The starting design is an antibody Fv modelled against a DUF4873 domain-containing protein from Nocardia. It lies across the target's strands, with its heavy chain also covering an adjoining loop.

Target: MSFGHGHENDHFDGYAGAAELTVGETPLRVEVTMRGFFHPADGRYQWYGRVVSDDLAELVGSRKSQVSIRTEHGSASATVWEPDLWGRYRIRGFGMPPFEISGIADEEN

Starting design: VH: QVQLVQSGAEMKKPGASVKVSCKASGYTFTDSAIHWVRQAPGQGLEWMGWIIPYNGKTNYAQKFQDWVTMTRDTSINTAYMELRLRSDDTAVYYCARDRRGEIPNSLWDWGQGTLVTVSS VL: DIQMTQSPSFLSASVGDRVTITCRASQGDDNFLAWYQQKPGKAPKLLIYAADELDRGVPSRFGGSGSGTEFTLTISSLQPEDFATYYCQQDKGKTLTFGPGTKVEIK

The predicted pose of the binder on its target:
């Protein structure tokens, strides 16, 4: 289930939609909501979000786990941990996200 | 338009209980969580816990675990917070709506607050 | 359990001033935070979610930034209706935590 909300900022990158999350060798179809930003002090792009999945809890429980995430826009390594009150797992990654960043997509064309 | 309308002010003695109601309208009651937040006079906001109206599941802040009970009645779109009162529980008690899908989990709509005064 | 602080706890400012309020969390998490405004006798109102996203109808003079353990709320030109108490908020696990608040008063 996805929720819309008003975004008034044009400089914010993100993705909301379907993704494939691989935990070890087990692929899961999930729904994600992610945002990202460039962190000047760290010198890396950082991205964060929440993962909705009926099956993820059985695979990871409450443990911090390394995963691979793939969307129609790309793939990336990430960490998932700590479900919120809705059972959505927190996800975080660094570097190239599994979604388009404004400006970078334009360079391919 | 989302509204959360709370019951009126209460005056109680230590050892009594209070049950504050929060009637929701303008959205599907079972699609959101209801949080309870209190504010003692001149103090900041203190999160007490939440209830998910869909299934009645609750989670309480550790401080309130043995003192608060949160319930709901989905037939009248109403959440309740019942607290066994002590002398330092004078505060305004708010209900607030947490919409699914946002980051962080945030309180998008608030009730008007219910003043509960505890006096000897 | 996240512990949060805000600085300053209190400030006195004039209409037109630029105001910056800082919120610090004891743990870095998913780099998102919410800000609320509360006027005396009123319920809090959400201003900012996702660290820098303005809620619908919030004036553009409000801005949020930050990541990790440090976040700021900025009011670029303080207006009379902005005198209020401001709270930051994060979630961790299945709980919410508020900062202690920053009271902004007229000088």
């Amino acid at each position: 289930m996805s929720f819309g909300h008003g975004h008034e900022n044009d400089h914010f990158d993100g993705y909301a939609g379907a993704a494939e999350l691989t935990v070890g060798e087990t692929p899961l179809r999930v729904e994600v909501t992610m945002r990202g930003f460039f962190h000047p002090a760290d010198g890396r792009y950082q991205w964060y979000g929440r993962v909705v999945s009926d099956d993820l809890a059985e695979l990871v429980g409450s443990r911090k786990s390394q995963v691979s995430i793939r969307t129609e826009h790309g793939s990336a390594s990430a960490t998932v941990w700590e479900p919120d009150l809705w059972g959505r797992y927190r996800i975080r990654g660094f570097g190239m996200p599994p979604f388009e960043i404004s400006g970078i997509a334009d360079e391919e064309n | 338009q989302v509204q959360l309308v709370q019951s009126g002010a209460e005056m109680k003695k230590p050892g009594a209980s209070v049950k504050v109601s929060c009637k929701a309208s303008g959205y599907t009651f079972t699609d959101s969580a209801i949080h309870w937040v209190r504010q003692a006079p001149g103090q900041g906001l203190e999160w007490m816990g939440w209830i998910i109206p869909y299934n009645g599941k609750t989670n309480y802040a550790q401080k309130f675990q043995d003192w608060v009970t949160m319930t709901r009645d989905t037939s009248i779109n109403t959440a309740y917070m019942e607290l066994r009162l002590r002398s330092d529980d004078t505060a305004v008690y708010y209900c607030a709506r947490d919409r699914r899908g946002e980051i962080p989990n945030s309180l998008w709509d608030w009730g008007q607050g219910t003043l509960v005064t505890v006096s000897s | 359990d996240i512990q949060m602080t805000q600085s300053p706890s209190f400030l006195s400012a004039s209409v037109g001033d630029r105001v910056t309020i800082t919120c610090r969390a004891s743990q870095g998490d998913d780099n998102f935070l919410a800000w609320y405004q509360q006027k005396p006798g009123k319920a809090p109102k959400l201003l900012i979610y996702a660290a820098d996203e303005l809620d619908r109808g919030v004036p553009s003079r409000f801005g949020g930034s930050g990541s990790g353990t440090e976040f700021t709320l900025t009011i670029s030109s303080l207006q009379p209706e902005d005198f209020a108490t401001y709270y930051c908020q994060q979630d961790k696990g299945k709980t919410l935590t508020f900062g202690p608040g920053t009271k902004v008063e007229i000088k």

All structures and binding effects described here are computed, and none has been measured. Binder residues carry H: (heavy chain) or L: (light chain), target residues have no prefix, and numbering is sequential along each chain.

H:A33, H:W50 and H:I52 gather around the target's L85 and W86, while acidic light-chain residues pair with R35, R50 and R90. Each variant is built on, and compared with, the incumbent, the best design so far.

H:I103 in CDR-H3 rests against G49 and R50. What does H:I103->D do?

Prediction: The modelled interaction gets weaker, and no reliable pose emerges. With the loop as it stands, an acid near R50 apparently cannot make up for isoleucine's packing.

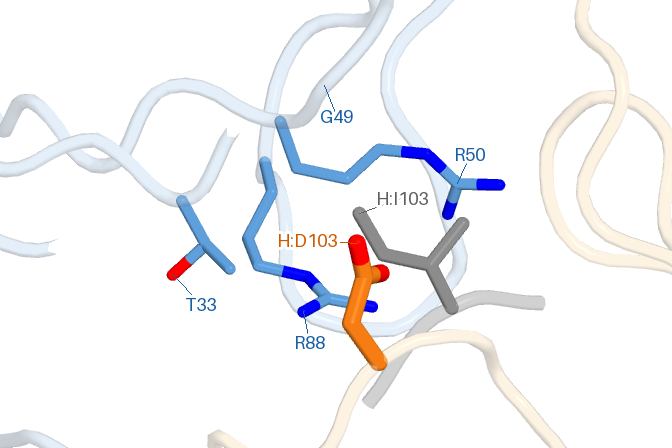
H:I103->D overlaid on the earlier pose, with the old side chain gray, the new one orange, and target residues T33, G49, R50 and R88 blue. Here and below, any dashes link polar atoms that lie close in one sampled model; the text follows the consensus of the predictions, so the two can differ.

H:R99, in the same loop, only grazes W86. Does H:R99->V matter?

Prediction: The result is about level, so the incumbent stays. Valine also grazes W86, and L:N31 loses a hydrogen bond to Q46. The arginine probably contributes little.

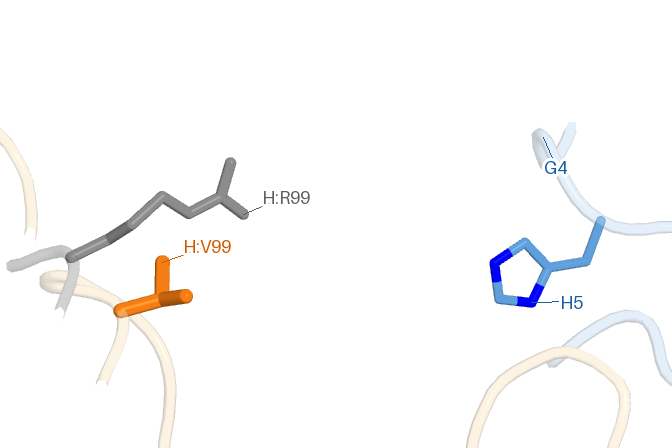
H:R99->V, shown with G4 and H5.

H:R100 leans on W86, and L:D91 in CDR-L3 forms salt bridges with R50 and R90. What follows from H:R100->K with L:D91->W?

Prediction: This variant is predicted to bind far worse and cannot be placed with confidence. A bulky ring replacing the acid between two arginines is a plausible cause, though neither change is isolated.

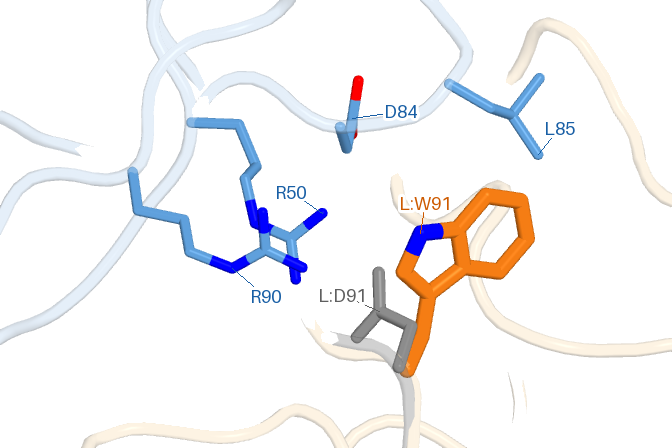
L:D91->W overlaid on the earlier pose, with R50, D84, L85 and R90.

Framework residue L:Y49 brushes the target's H7. What if L:Y49->F accompanies H:R100->N, at the position against W86?

Prediction: The calculation strongly disfavors the pair and finds no dependable pose. Asparagine may be too short to cover W86, but the missing tyrosine hydroxyl could also matter.

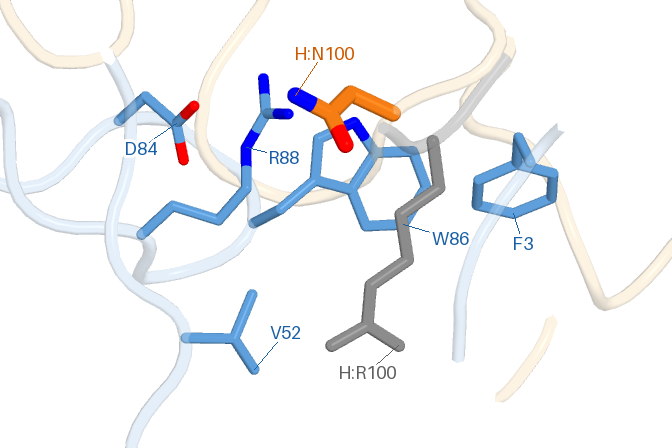
H:R100->N overlaid on the earlier pose, with F3, D84, W86 and R88.

H:I103 touches G49 and R50, while L:D91 pairs with R50 and R90. How do H:I103->Q and L:D91->Q fare?

Prediction: They come out far behind, with the pose uncertain. Glutamine supplies neither isoleucine's nonpolar shape nor aspartate's charge, and either loss could be responsible.

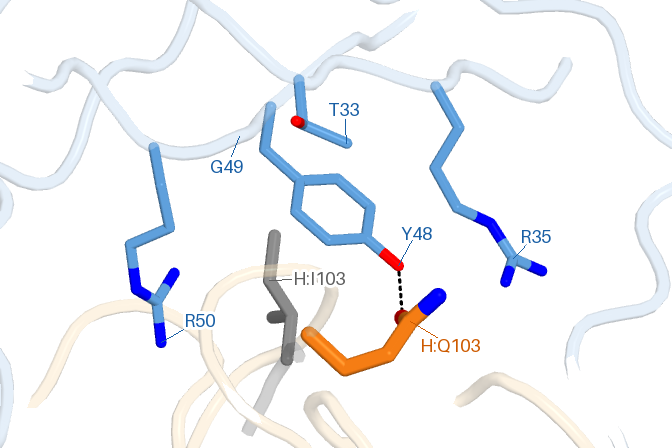
H:I103->Q, shown with T33, R35, Y48, G49 and R50.

H:G101 lightly touches R88, and L:F32 in CDR-L1 lies against Y48. What comes of H:G101->Y with L:F32->A?

Prediction: Computed binding is about the same, and neither change is kept. Tyrosine still only skims R88, and alanine gives up Y48 for faint contact with R50 and R90. The bond to Q46 goes, but H:I103 reaches R35, perhaps offsetting the losses.

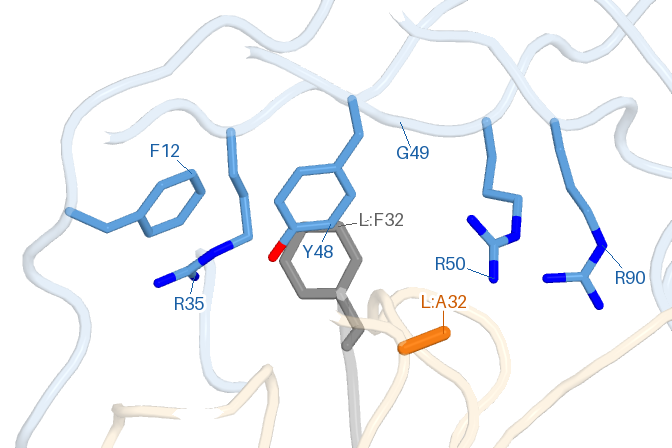
L:F32->A, shown with R35, Y48, R50 and R90.

H:P104 in CDR-H3 makes marginal contact with R50. What is the effect of H:P104->S?

Prediction: The modelled interaction gets stronger, and this variant becomes the incumbent. Serine has no lasting target contact. H:I103 moves from R50 to M34 and R35, L:D52 gains a salt bridge with R35, and the bond to Q46 is lost. Removing proline's backbone constraint probably lets neighboring residues settle differently.

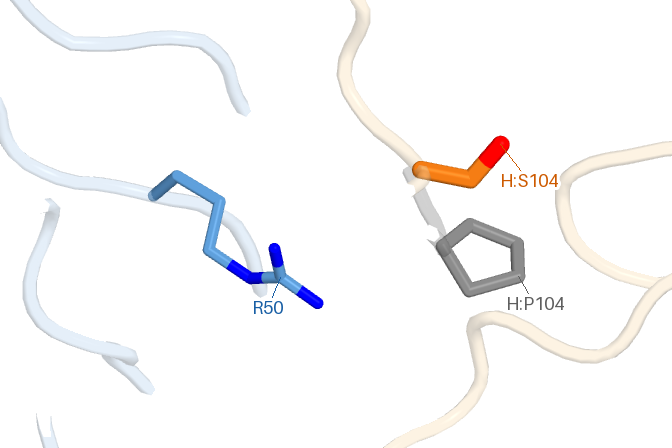
H:P104->S, shown with R50.

H:N105 hydrogen-bonds to D84 and R88, and L:E53 in CDR-L2 lies along R35 in a salt bridge. What about H:N105->G with L:E53->D?

Prediction: The pair is computed to be highly unfavorable. The pose shifts, glycine scarcely reaches R50, and aspartate has no steady partner. H:I103 loses M34, and L:D29 loses K64 and W81. Both changes shorten side chains, so lost reach at either site may be the cause.

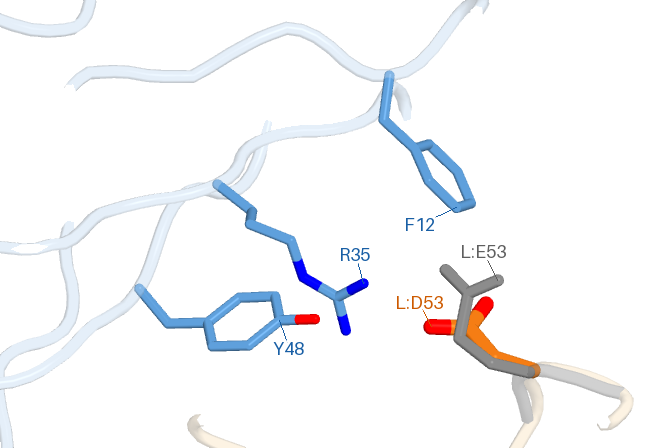
L:E53->D with F12, R35 and Y48, the old binder overlaid on the new pose.

H:W50 in CDR-H2 covers L85, and L:D30 in CDR-L1 now pairs with R90. What happens with H:W50->R and L:D30->K?

Prediction: Expected binding is far worse, with no trustworthy pose. Added positive charge probably suits neither the nonpolar leucine nor the arginine-rich strands, though the two effects cannot be separated.

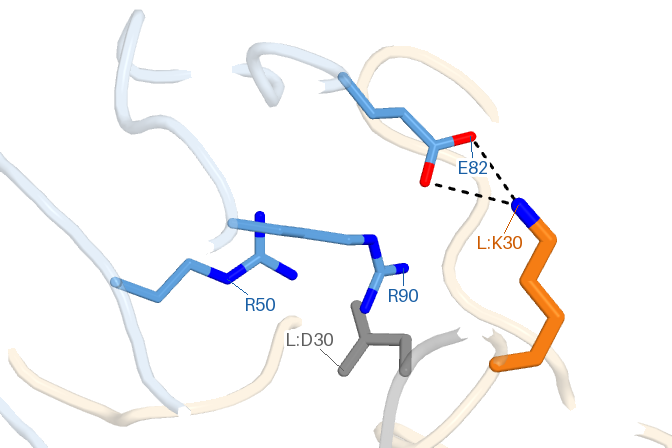
L:D30->K, shown with R50, E82 and R90.

H:R99 grazes M1 and W86, while H:N105 bonds to D84 and R88. Where do H:R99->Y and H:N105->D lead?

Prediction: The variant comes out behind. In a shifted pose, tyrosine meets the target's H7, and aspartate bridges to R50 and R90 but sits near D84. H:I103 trades M34 for Y48 and R50, and L:D29 loses W81 and R92. Repulsion from D84 may help outweigh the new contacts.

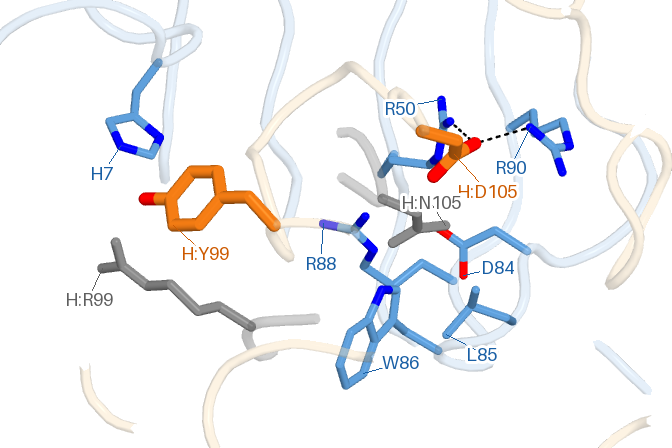
H:R99->Y and H:N105->D, shown with target residues H7, R50, D84, R88 and R90.

In CDR-L3, L:D91 bridges to R50 and R90, and L:K94 rests on D84 and L85. How does L:D91->W with L:K94->T compare?

Prediction: It is disfavored by the calculation. Threonine keeps lysine's partners, while tryptophan exchanges the salt bridges for contact with L85. H:I52 loses L85, and H:N105 loses its bond to D84. The ring may be crowding its neighbors, though it is not tested alone.

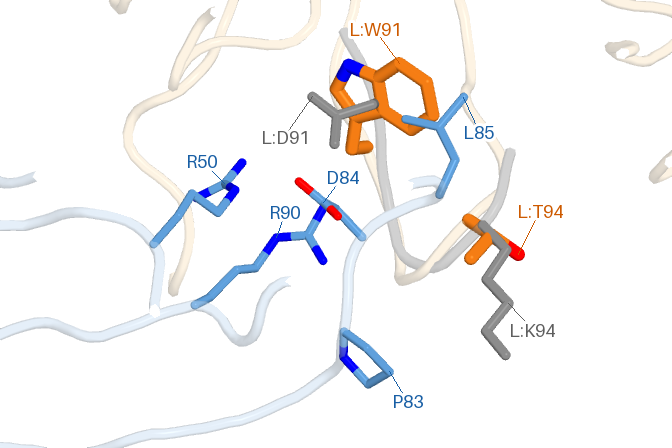
L:D91->W and L:K94->T, shown with R50, D84, L85 and R90.

L:D29 in CDR-L1 pairs with K64 and R92 and touches W81. What if L:D29->I joins L:K94->T, beside D84 and L85?

Prediction: Modelled binding is roughly unchanged, and the incumbent stands. Isoleucine just brushes R90, and threonine keeps D84. L:D91 loses its salt bridges and L:G93 its bond to E82, while H:D98 gains W86 and H:I103 gains Y48. Heavy-chain gains may balance light-chain losses.

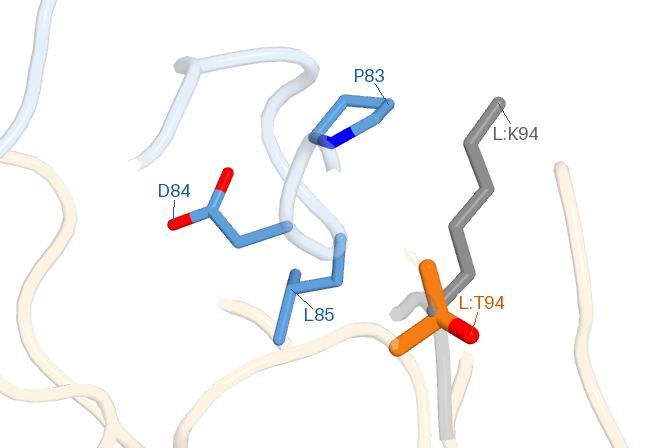
L:K94->T, shown with P83, D84 and L85.

H:R100 lies against W86, and the backbone of H:E102 hydrogen-bonds to R88. What do H:R100->K and H:E102->P bring?

Prediction: The calculation favors the pair, and both are carried forward. Lysine stays on W86, and proline lightly touches T33, R50 and R88. Backbone hydrogen bonds form from H:G101 to R88 and from H:I103 to R50. L:F32 gains R90, while L:G93 loses R90 and L:K94 loses L85. Proline may hold the loop in a useful shape, but either change could deserve the credit.

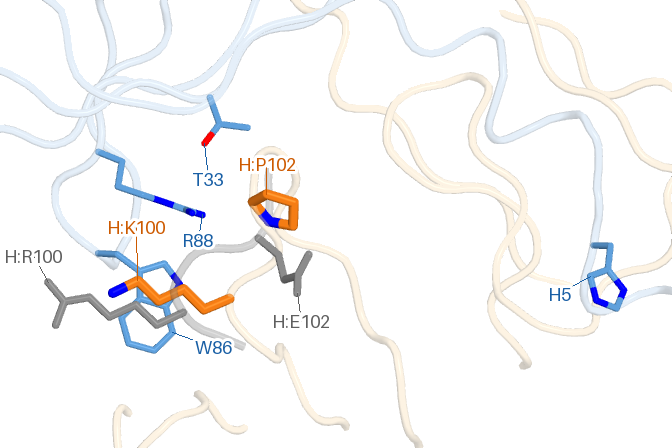
H:R100->K and H:E102->P, shown with target residues H5, T33, W86 and R88.

H:N105 now hydrogen-bonds to D84, W86 and R88 and nestles against D84 and L85. What does H:N105->D do alone?

Prediction: The modelled interaction gets weaker. The pose shifts, and aspartate again pairs with R50 and R90 while lying against D84. Among other rearrangements, L:D30 swaps R90 for K64. Asparagine's amide can donate hydrogen bonds, so losing it and placing an acid beside D84 probably costs more than the salt bridges return.

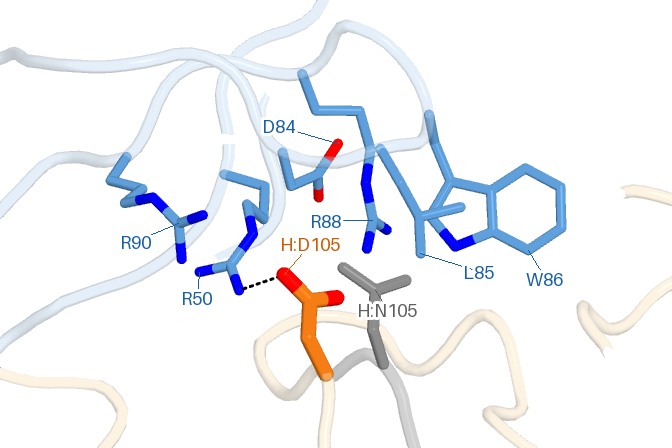
H:N105->D, shown with R50, D84, W86, R88 and R90.

H:I103 now contacts T33, M34, R35, Y48 and G49, with its backbone bonded to R50. How does H:I103->D fare in this setting?

Prediction: The variant comes out ahead and becomes the incumbent. The pose shifts, leaving aspartate in only faint contact with Y48 and R50. H:P102 gains M34, H:D98 gains W86 and H:A33 gains L85, while H:N105 loses its hold on D84, L85 and W86. Aspartate's own contacts do not explain the gain. Since the same change is disfavored in the starting design, the remodelled loop probably lets the binder reseat.

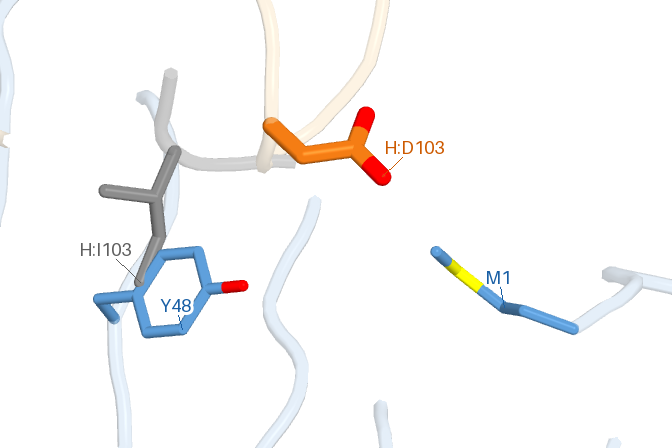
H:I103->D with M1 and Y48, the old binder overlaid on the new pose.

The best design overall combines H:R100->K, H:E102->P, H:I103->D and H:P104->S, all in CDR-H3. It is predicted to bind far better than the start, and its interface is modelled with confidence.

Final design: VH: QVQLVQSGAEMKKPGASVKVSCKASGYTFTDSAIHWVRQAPGQGLEWMGWIIPYNGKTNYAQKFQDWVTMTRDTSINTAYMELRLRSDDTAVYYCARDRKGPDSNSLWDWGQGTLVTVSS VL: DIQMTQSPSFLSASVGDRVTITCRASQGDDNFLAWYQQKPGKAPKLLIYAADELDRGVPSRFGGSGSGTEFTLTISSLQPEDFATYYCQQDKGKTLTFGPGTKVEIK

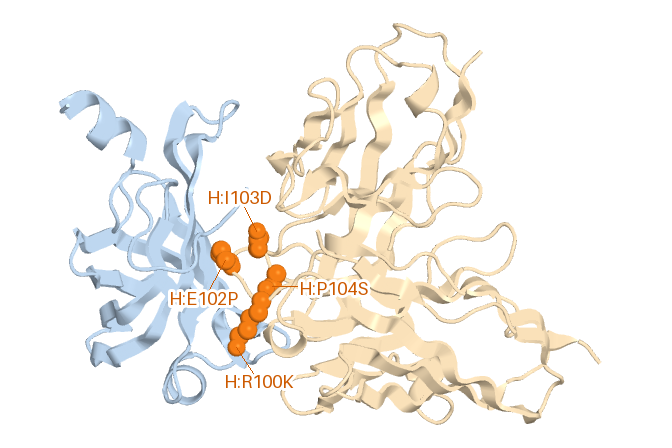
The final complex, with the target pale blue, the binder pale orange, and side chains that differ from the start as orange spheres.

The predictions favor a binder that covers L85 and W86 with nonpolar surface and meets the target's arginines with acids and hydrogen-bond acceptors. H:A33, H:W50, H:I52 and a long side chain at H:100 provide the cover. In the final model, L:E53 pairs with R35, L:D91 with R90, and L:D30 with K64 and R92, while the basic L:K92 meets E82.

In CDR-H3, the calculation favors lysine at H:100 together with proline at H:102, which ends up against F3, T33, M34 and R35. It also favors neutral polar residues at H:104 and H:105, where serine bonds to R50 and R88 and asparagine to R50 and R90. Aspartate at H:103 is favored only in the remodelled loop.

The predictions argue against an acid at H:105. From paired changes, and so less firmly, they also discourage tryptophan or glutamine at L:91, positive charge at H:50 and L:30, and markedly reduced reach at H:100, H:105 and L:53. New salt bridges alone do not ensure better predicted binding, so each change needs judging within the loop and pose around it.